# Antibody Fv mutants against a DUF6894 domain

The binder covers a largely acidic surface of a DUF6894 domain-containing protein from Hyphomicrobiales, where a helical face runs beside a strand and its neighbouring loops. Every structure and binding outcome here is a computer prediction rather than a measurement.

Target sequence: MKRYYFDLYNGDGLVSDENGQLFESPEQARAEAIRILHDIARDEMPDRDLVKITLKMRDTGGTQVLEASLTLNAAWTA

Starting Fv: VH: QVQLQQSRAELARPGASVKMSCKASGYGSNSLFMQWVKQRPGQALEWIGYIIMAMNLVKNNQKFKDKATLTADKSSSTAYMQLSSLTSDDSAVYYCARGGSRRAYWGQGTTLTVSS VL: DIVLTQSPAILSVTPGDSVSLSCRASQSVDNKLHWYQQRSHESPRLLITYASELASGIPSRFSGNGSGTDFTLNINSVETEDFGMYFCQQTYSIPRTFGGGTKLEIK

Predicted starting complex, target first:
């Protein structure tokens, strides 16, 4: 079991994870990061033409070990 | 289409504790972000804190650090707030709200009355 | 804590009047300033987010402007359903804070 921390960048500035979560593998932690990102994007993307949401995963040493982002860019062409 | 249903009004004695709930339902009901707000009669809104359910992460207004405890159950899409060591100053309407987006969904409020 | 000062405290108007409500922050909140309406005995309702963006389902007679420390909510041609309290909120820093409110009442 290893502890990973998720930091969120969603247009409201940085939201730091001070607690972290325990996972049996880094693959499980990655899957959770992707799920969190999907949940956030569901709340944000329908309302904006330009959205970038980034989730950064840190290990206990403070090293960023994963970054996941979703970007929506919509523009009128007519 | 998120709906926030708050628990019923509470009547409590000074020194007691109460635990309120806020259940999210509808499309996107596993909302990332649930905040809690206090409003005493005739007064401005006070921000208590928020919980990011997806991350089980809490940020608190320092003013409420020893008063309010924020928790959540992701499987039921329910956020909780426990208020401890109640005094008459805790008598207020308490709202949950889904935040972090351009859309704001507010619960109907839970009225707490603390009287001896 | 960032203090939001709203003025005036009370605005007495006749339906059809156009009004502006002020919110001043004690330090810059960038564009992270939001406006809420609260009618008597109701939950707050988001009107304007990020200083100037109209919230979903809000009539176009509402508009907002400003950045940094000075923000304005405009209501063009006030309607009878517009009477009530108006609050600004900043989400730039923790704790998030609200202004003291402006009561919009019928003259």
């Amino acid at each position: 079991m290893k502890r990973y921390y998720f930091d969120l960048y969603n247009g409201d500035g940085l939201v730091s994870d001070e607690n972290g979560q325990l996972f049996e593998s880094p693959e499980q932690a990655r899957a959770e990061a992707i799920r969190i990102l999907h949940d956030i994007a569901r709340d944000e993307m329908p309302d904006r033409d330009l959205v970038k949401i980034t989730l950064k995963m840190r290990d206990t040493g403070g090293t960023q070990v994963l970054e996941a982002s979703l970007t929506l860019n919509a523009a009128w062409t007519a | 289409q998120v709906q926030l249903q708050q628990s019923r009004a509470e009547l409590a004695r000074p020194g007691a504790s109460v635990k309120m709930s806020c259940k999210a339902s509808g499309y996107g009901s596993n909302s990332l972000f649930m905040q809690w707000v206090k409003q005493r009669p005739g007064q401005a809104l006070e921000w208590i804190g928020y919980i990011i359910m997806a991350m089980n992460l809490v940020k608190n207004n320092q003013k409420f650090k020893d008063k309010a405890t924020l928790t959540a159950d992701k499987s039921s899409s329910t956020a909780y707030m426990q208020l401890s060591s109640l005094t008459s100053d805790d008598s207020a309407v308490y709202y949950c709200a889904r935040g972090g987006s351009r859309r704001a969904y507010w619960g109907q409020g839970t009225t707490l009355t603390v009287s001896s | 804590d960032i203090v939001l000062t709203q003025s005036p405290a009370i605005l007495s108007v006749t339906p059809g009047d156009s009004v502006s409500l002020s919110c001043r922050a004690s330090q810059s909140v960038d564009n992270k300033l939001h406006w809420y309406q609260q009618r008597s005995h109701e939950s707050p309702r988001l009107l304007i987010t990020y200083a100037s963006e109209l919230a979903s389902g809000i009539p176009s007679r509402f508009s907002g402007n400003g950045s940094g420390t000075d923000f304005t909510l405009n209501i063009n041609s006030v309607e009878t359903e517009d009477f009530g309290m108006y609050f600004c909120q900043q989400t730039y820093s923790i704790p998030r804070t609200f202004g003291g409110g402006t009561k919009l009442e019928i003259k």

Binder residues carry HC (heavy chain) or LC (light chain), and residues without a prefix belong to the target. Numbering runs sequentially along each chain and follows no antibody scheme. Each mutant is built on and compared with the template, the best design so far.

At the start, HC CDR-H1 lies against the helix around D39 and R42. CDR-H2 covers the nonpolar F6, V15 and I36, while HC K59 forms a salt bridge with E18. CDR-H3 arginines pair with D43 and D47.

## 1. HC S31I, G100A and S101D

HC S31 in CDR-H1 grazes D43. In CDR-H3, HC G100 lies at the edge of D12 and E44, and HC S101 has no lasting contact. Applied together, these mutations yield a looser predicted binder, so the template stays. The mutant has no reliable pose. An aspartate may be unwelcome near so many acids, but the three effects cannot be separated.

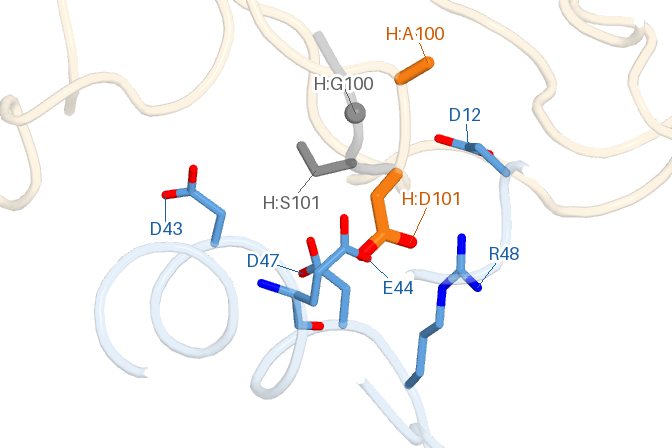
HC S101D and G100A are overlaid on the template's pose near target D12, E44 and D47, with old side chains gray, new ones orange and target residues blue. The close-ups each come from a single predicted structure, whose polar contacts are dashed; the text goes by what most predictions agree on, which may be fewer bonds.

## 2. HC A54Y and S101T

HC A54 in CDR-H2 rests against I36, while HC S101 makes no stable contact. In the model, the pair renders the binder less sticky toward the target and is dropped. The Fv cannot be placed with confidence. Tyrosine may be too large for the space alanine occupies against the helix, though the threonine could also contribute.

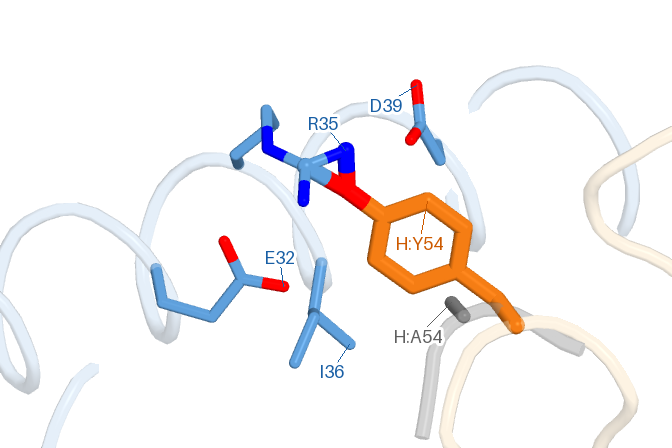
HC A54Y is shown with target E32, R35, I36 and D39.

## 3. HC N30Y and Y50R

HC N30 in CDR-H1 hydrogen-bonds to D39 and R42, and HC Y50 in CDR-H2 brushes V15. All told, this mutant is predicted to bind more weakly, and the template is unchanged. Again no dependable pose emerges. Losing the asparagine's bonds or placing a charge beside the nonpolar V15 might be responsible.

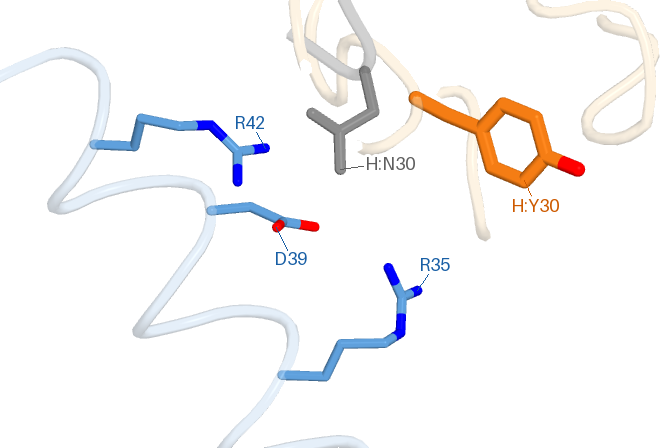
HC N30Y is overlaid on the template's pose beside target R35, D39 and R42.

## 4. HC N30R

Here the same asparagine, bonded to D39 and R42, is replaced alone. Predicted binding is enhanced, and this mutant becomes the template.

HC R30 gives up those hydrogen bonds and lies against R42 despite their like charges. Nearby, HC S31 now packs against and hydrogen-bonds to D43, and HC M55 reaches I40 as HC L32 leaves it. The gain plausibly comes from this resettling, or from added positive charge over an acidic surface, since the arginine's own contacts explain little.

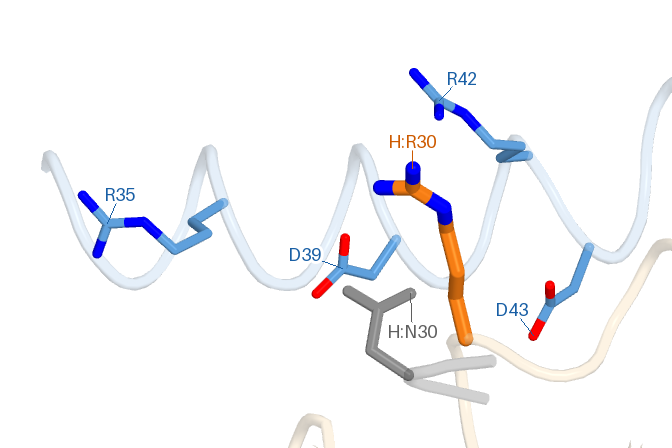
HC N30R is shown with target R35, D39, R42 and D43.

## 5. HC S31G and R102Y, LC S93E

HC S31 touches I40 and bonds to D43 through both side chain and backbone. HC R102 in CDR-H3 forms a salt bridge with D12 and lies against the like-charged R48. LC S93 in CDR-L3 has no regular partner. The mutations yield a binder predicted to be about equivalent to the template, which is retained.

HC G31 keeps the backbone bond to D43, suggesting that the serine side chain is dispensable. HC Y102 settles against P46 and R48, perhaps offsetting the lost salt bridge by removing a repulsion. LC E93 stays unengaged, and LC Y50 loses its packing on D12.

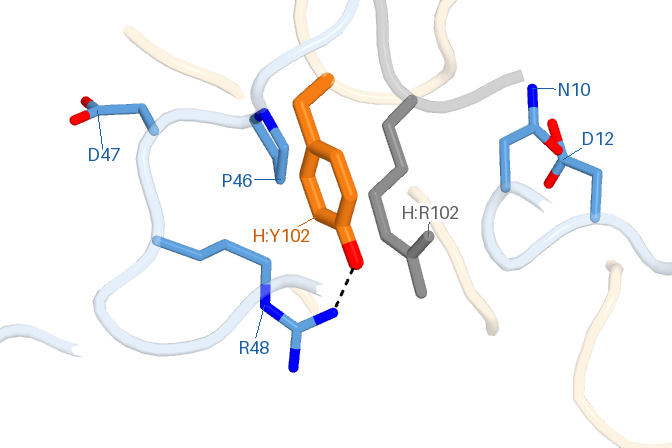
HC R102Y is shown with target D12, P46, D47 and R48.

## 6. HC S31G, L32G and G99P

HC S31 again starts out on I40 and D43, HC L32 only skims D43, and HC G99 in CDR-H3 has no steady partner. In the prediction, these mutations make the binder stickier toward the target, and all three enter the template.

Both new glycines hydrogen-bond to D43 through their backbones. HC F33 gains packing on L8, HC I52 on I40 and HC A54 on I36, while HC R102 leaves R48 and HC R103 loses packing on D47. Removing side chains probably lets CDR-H1 sit closer to the helix. HC P99 makes no lasting contact but may stiffen its loop, so the credit is shared.

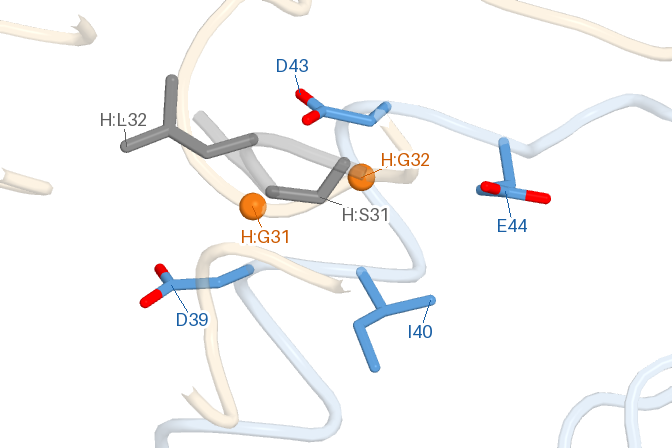
HC S31G and L32G are shown with target D39, I40, D43 and E44.

## 7. HC S29G and R98W, LC E53D

The backbone of HC S29 bonds to D43, and HC R98 packs and forms a salt bridge with the same residue. LC E53 in CDR-L2 pairs with R48. Overall, the mutant is expected to bind much as the template does and is not kept.

HC W98 still lies against D43, HC G29 hardly reaches it, and the shorter LC D53 loses R48. These salt bridges appear expendable in this combination, perhaps because the glycines already hold D43 and tryptophan supplies a broad contact.

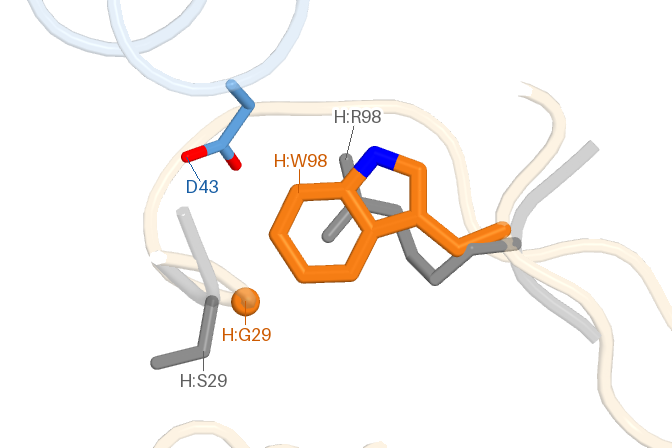
HC R98W and S29G are shown with target D43.

## 8. HC G31A and G32Q, LC Y50N

This mutant changes both glycines whose backbones bond to D43, along with LC Y50 in CDR-L2, which hydrogen-bonds to D12. Modelled binding is diminished, and the template stands.

HC Q32 keeps its backbone bond and packs on D39, I40 and D43, but HC A31 loses its bond and LC N50 merely grazes G11. HC I52 and HC M55 both leave I40. The side chains may prop the loop away from the helix, or the loss of D12 may matter more. New contacts from HC Y50 to V15 and HC R103 to D47 evidently do not compensate.

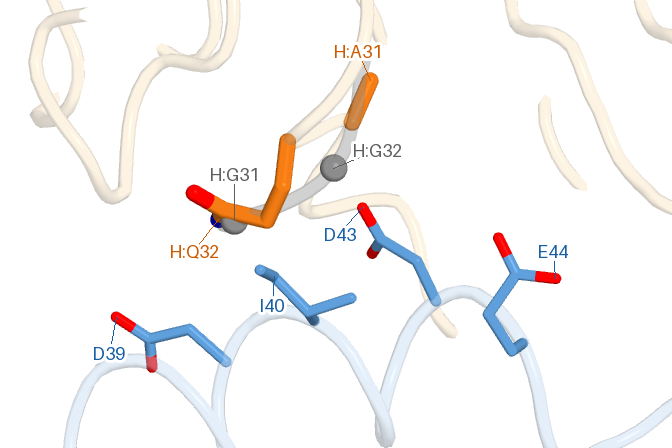
HC G32Q and G31A are shown with target D39, I40, D43 and E44.

## 9. HC A54Y, M55L and L57K

All three sit in CDR-H2. HC A54 contacts I36 and I40, HC M55 spans F6, L8, I36 and I40, and HC L57 rests on D17. The mutations yield a far looser predicted binder and are discarded.

No trustworthy pose remains. HC A54Y is shared with mutant 2, which strengthens the suspicion of crowding without isolating it. Branched leucine may also fit this nonpolar patch less well than flexible methionine.

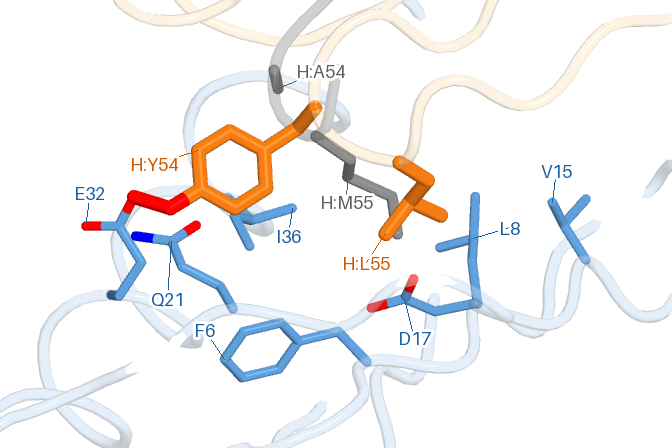
HC M55L and A54Y are shown with target F6, L8, V15, D17 and I36.

## 10. HC G32R, I52V and R102W

HC G32 bonds to D43 through its backbone, HC I52 in CDR-H2 lies on V15 and I40, and HC R102 now lacks a steady contact. As modelled, the set leaves the binder much less sticky toward the target, so it is not adopted.

The complex has no dependable pose. Arginine suits an acidic surface in charge, but may be too bulky where the backbone approaches the helix. The smaller valine could also loosen the nonpolar packing.

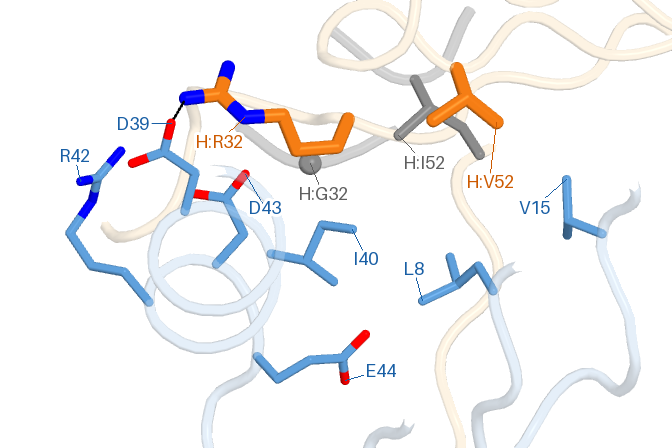
HC G32R and I52V are shown with target V15, D39, I40, D43 and E44.

## 11. HC S29F

HC S29 in CDR-H1 contributes a backbone hydrogen bond to D43. On balance, the mutant is predicted to bind no differently, and serine stays.

HC F29 has only a marginal contact with D43, while HC Y27 gains a hydrogen bond to the R42 backbone. One bond may replace the other. With glycine also accommodated in mutant 7, this position seems permissive.

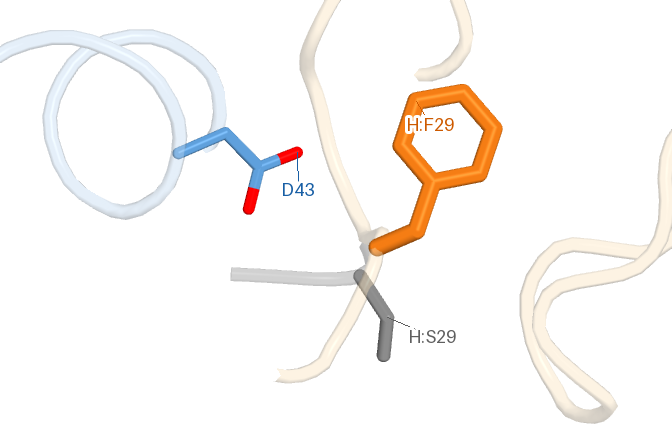
HC S29F is shown with target D43.

## 12. HC G28N and G100K, LC R96Y

HC G28 in CDR-H1 skims R42 and D43, HC G100 brushes D47, and LC R96 in CDR-L3 has no stable contact. Computed binding is enhanced, and the three mutations pass into the template.

HC K100 packs against D12, as does LC Y50. HC S101 gains a hydrogen bond to D47 and HC R103 a salt bridge with it, while HC R30 loses its packing on R42. HC N28 remains peripheral and LC Y96 stays off the target. Lysine plausibly suits these acidic surroundings, though its contribution is not isolated.

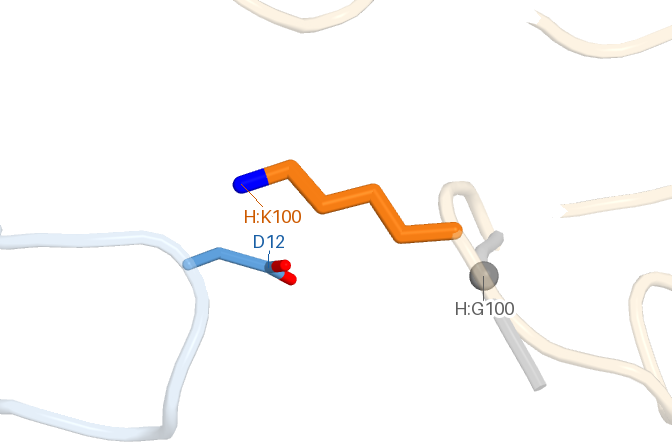
HC G100K is shown with target D12.

## 13. HC R98P and R103Y, LC Y50W

HC R98 holds D43 by packing, a salt bridge and a bond to its backbone. HC R103 packs and forms a salt bridge with D47, and LC Y50 packs against and hydrogen-bonds to D12. Together the mutations yield a looser predicted binder and are set aside.

HC P98 loses contact, HC Y103 retains only packing, and LC W50 just brushes D12 and R48. HC S101 also releases D47, and HC R102 approaches the like-charged R48. Removing polar partners from several acids at once is the likely cost.

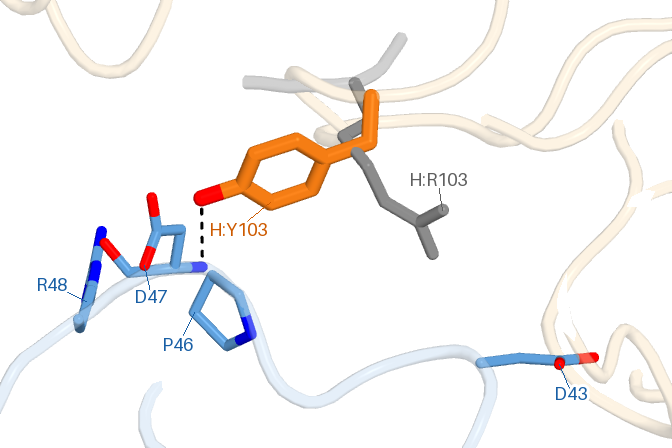
HC R103Y is shown with target D43, P46, D47 and R48.

## 14. HC I52F and R103H, LC Y50R

HC I52 contacts V15 and I40, HC R103 pairs with D47, and LC Y50 holds D12. In the model, the changes render the binder less sticky toward the target, and the template remains.

HC F52 packs on L8 and I40, while HC A54 and HC M55 lose I40. HC H103 scarcely reaches D47. LC R50 forms a salt bridge with D12, HC K100 shifts from D12 toward D43 and D47, and HC M55 meets D17. The new bridge apparently fails to offset the lost one and the rearranged packing.

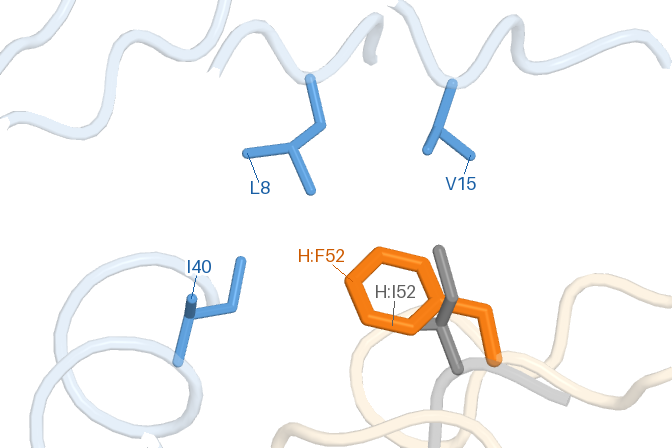
HC I52F is shown with target L8, V15 and I40.

## 15. HC I52L, LC I94L

HC I52 lies on V15 and I40, while LC I94 in CDR-L3 has no steady contact. All told, this mutant is predicted to bind more strongly and becomes the template.

HC L52 keeps I40 but leaves V15, and LC L94 remains unengaged. HC Y27 gains a bond to the R42 backbone, and HC M55 trades I40 for D17. HC K100 loses D12, and HC S101 loses D47. Leucine's shape may fit better against I40, but the contacts do not clearly explain the gain or assign it to either mutation.

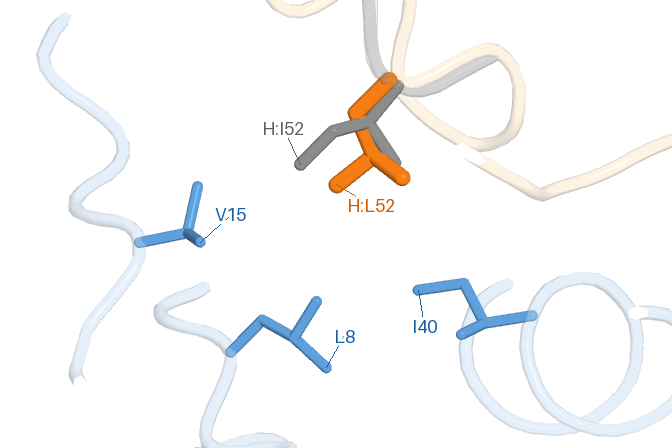
HC I52L is shown with target L8, V15 and I40.

## 16. HC F33Y

Here a hydroxyl is added to HC F33 in CDR-H1, whose ring packs against L8 and V15. Predicted binding is diminished, so phenylalanine stays.

HC Y33 hydrogen-bonds to N10 but loses both nonpolar contacts. HC K100 gains a salt bridge with D12. Accommodating the hydroxyl probably moves the ring off its hydrophobic seat, which appears to be worth more than the new polar bonds.

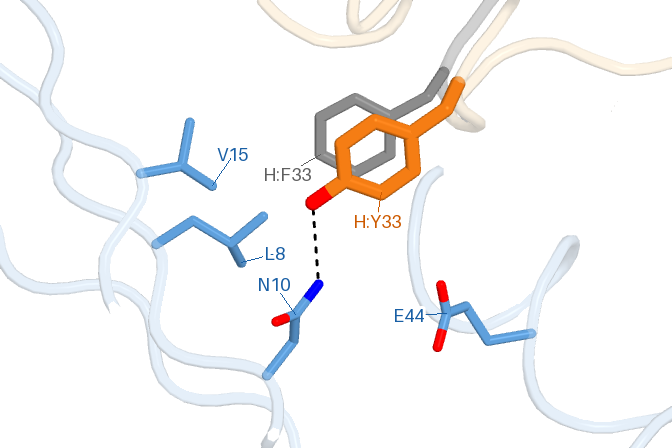
HC F33Y is shown with target L8, N10, V15 and E44.

## 17. HC Y27W, F33L and R103K

HC Y27 bonds to the R42 backbone, HC F33 covers L8 and V15, and HC R103 pairs with D47. Applied to the template, the mutations yield a looser predicted binder and are not carried forward.

HC W27 exchanges the hydrogen bond for packing on R42 and P46. Neither HC L33 nor HC K103 keeps a steady contact. Both may lack the reach of the residues they replace, so preserving hydrophobicity or charge need not preserve an interaction.

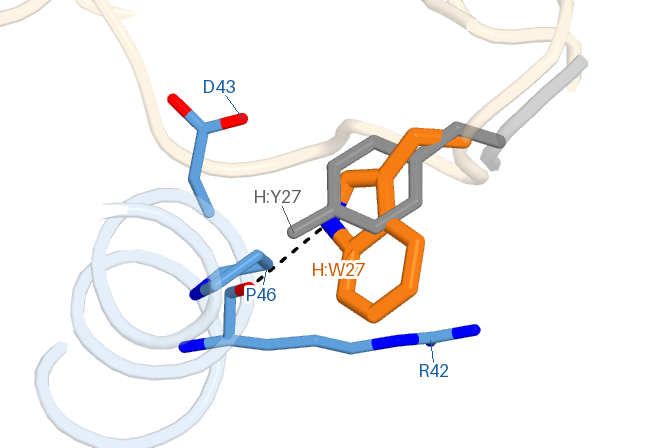
HC Y27W is shown with target R42, D43 and P46.

## 18. HC F33L

The ring that rests on L8 and V15 is now exchanged for leucine alone. In the prediction, this renders the binder less sticky toward the target, and the template is kept.

HC L33 again has no lasting contact, although HC L52 picks up L8 and HC R30 forms a salt bridge with D39. The mutation is thus unfavorable by itself and could account for the result of mutant 17. Taken with the tyrosine, it suggests that the site needs both phenylalanine's size and its nonpolar edge.

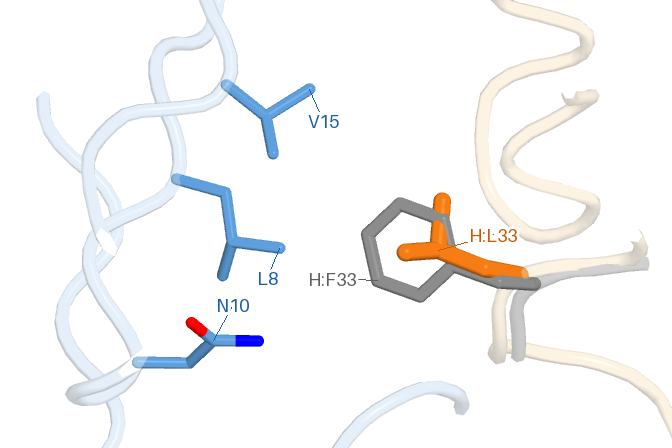
HC F33L is shown with target L8, N10 and V15.

## The resulting design and what the target wants

The best design is mutant 15, which carries HC G28N, N30R, S31G, L32G, I52L, G99P and G100K, with LC I94L and R96Y. It is predicted to bind far better than the starting Fv, and its interface is modelled with confidence.

Final Fv: VH: QVQLQQSRAELARPGASVKMSCKASGYNSRGGFMQWVKQRPGQALEWIGYILMAMNLVKNNQKFKDKATLTADKSSSTAYMQLSSLTSDDSAVYYCARPKSRRAYWGQGTTLTVSS VL: DIVLTQSPAILSVTPGDSVSLSCRASQSVDNKLHWYQQRSHESPRLLITYASELASGIPSRFSGNGSGTDFTLNINSVETEDFGMYFCQQTYSLPYTFGGGTKLEIK

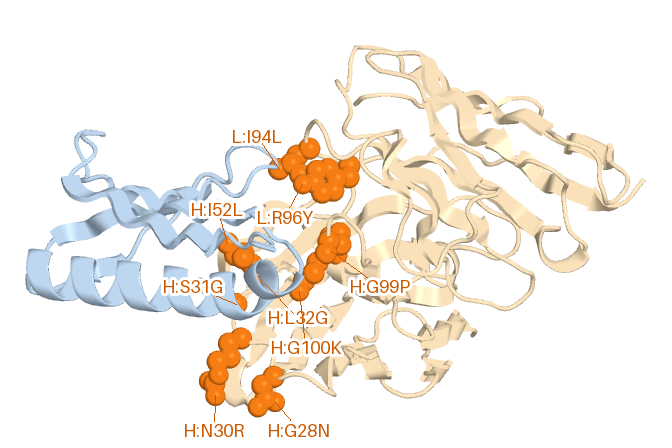
The whole final complex is shown with the target pale blue, the binder pale orange and the side chains that differ from the start as orange spheres.

The predictions favor a close approach to D43, with glycines at HC 31 and 32 bonding through their backbones and HC S29, R98 and K100 around them. Arginine is favored over asparagine at HC 30, beside D39 and R42.

On the nonpolar patch, they favor phenylalanine at HC 33 for L8 and V15, leucine at HC 52 and a small alanine at HC 54 for I40, and methionine at HC 55 for F6 and I36. Around it, they favor keeping HC R103 for D47 and LC Y50 for D12, although neither is tested alone. HC K59 pairs with E18 at both start and finish but is never varied.

The clearest changes to avoid are tyrosine or leucine at HC 33. Bulk at HC 32 or 54 and the removal of several partners of the target's acids are also disfavored, on evidence from combined mutations. In these models, an added hydrogen bond or salt bridge does not make up for lost nonpolar packing on L8 and V15.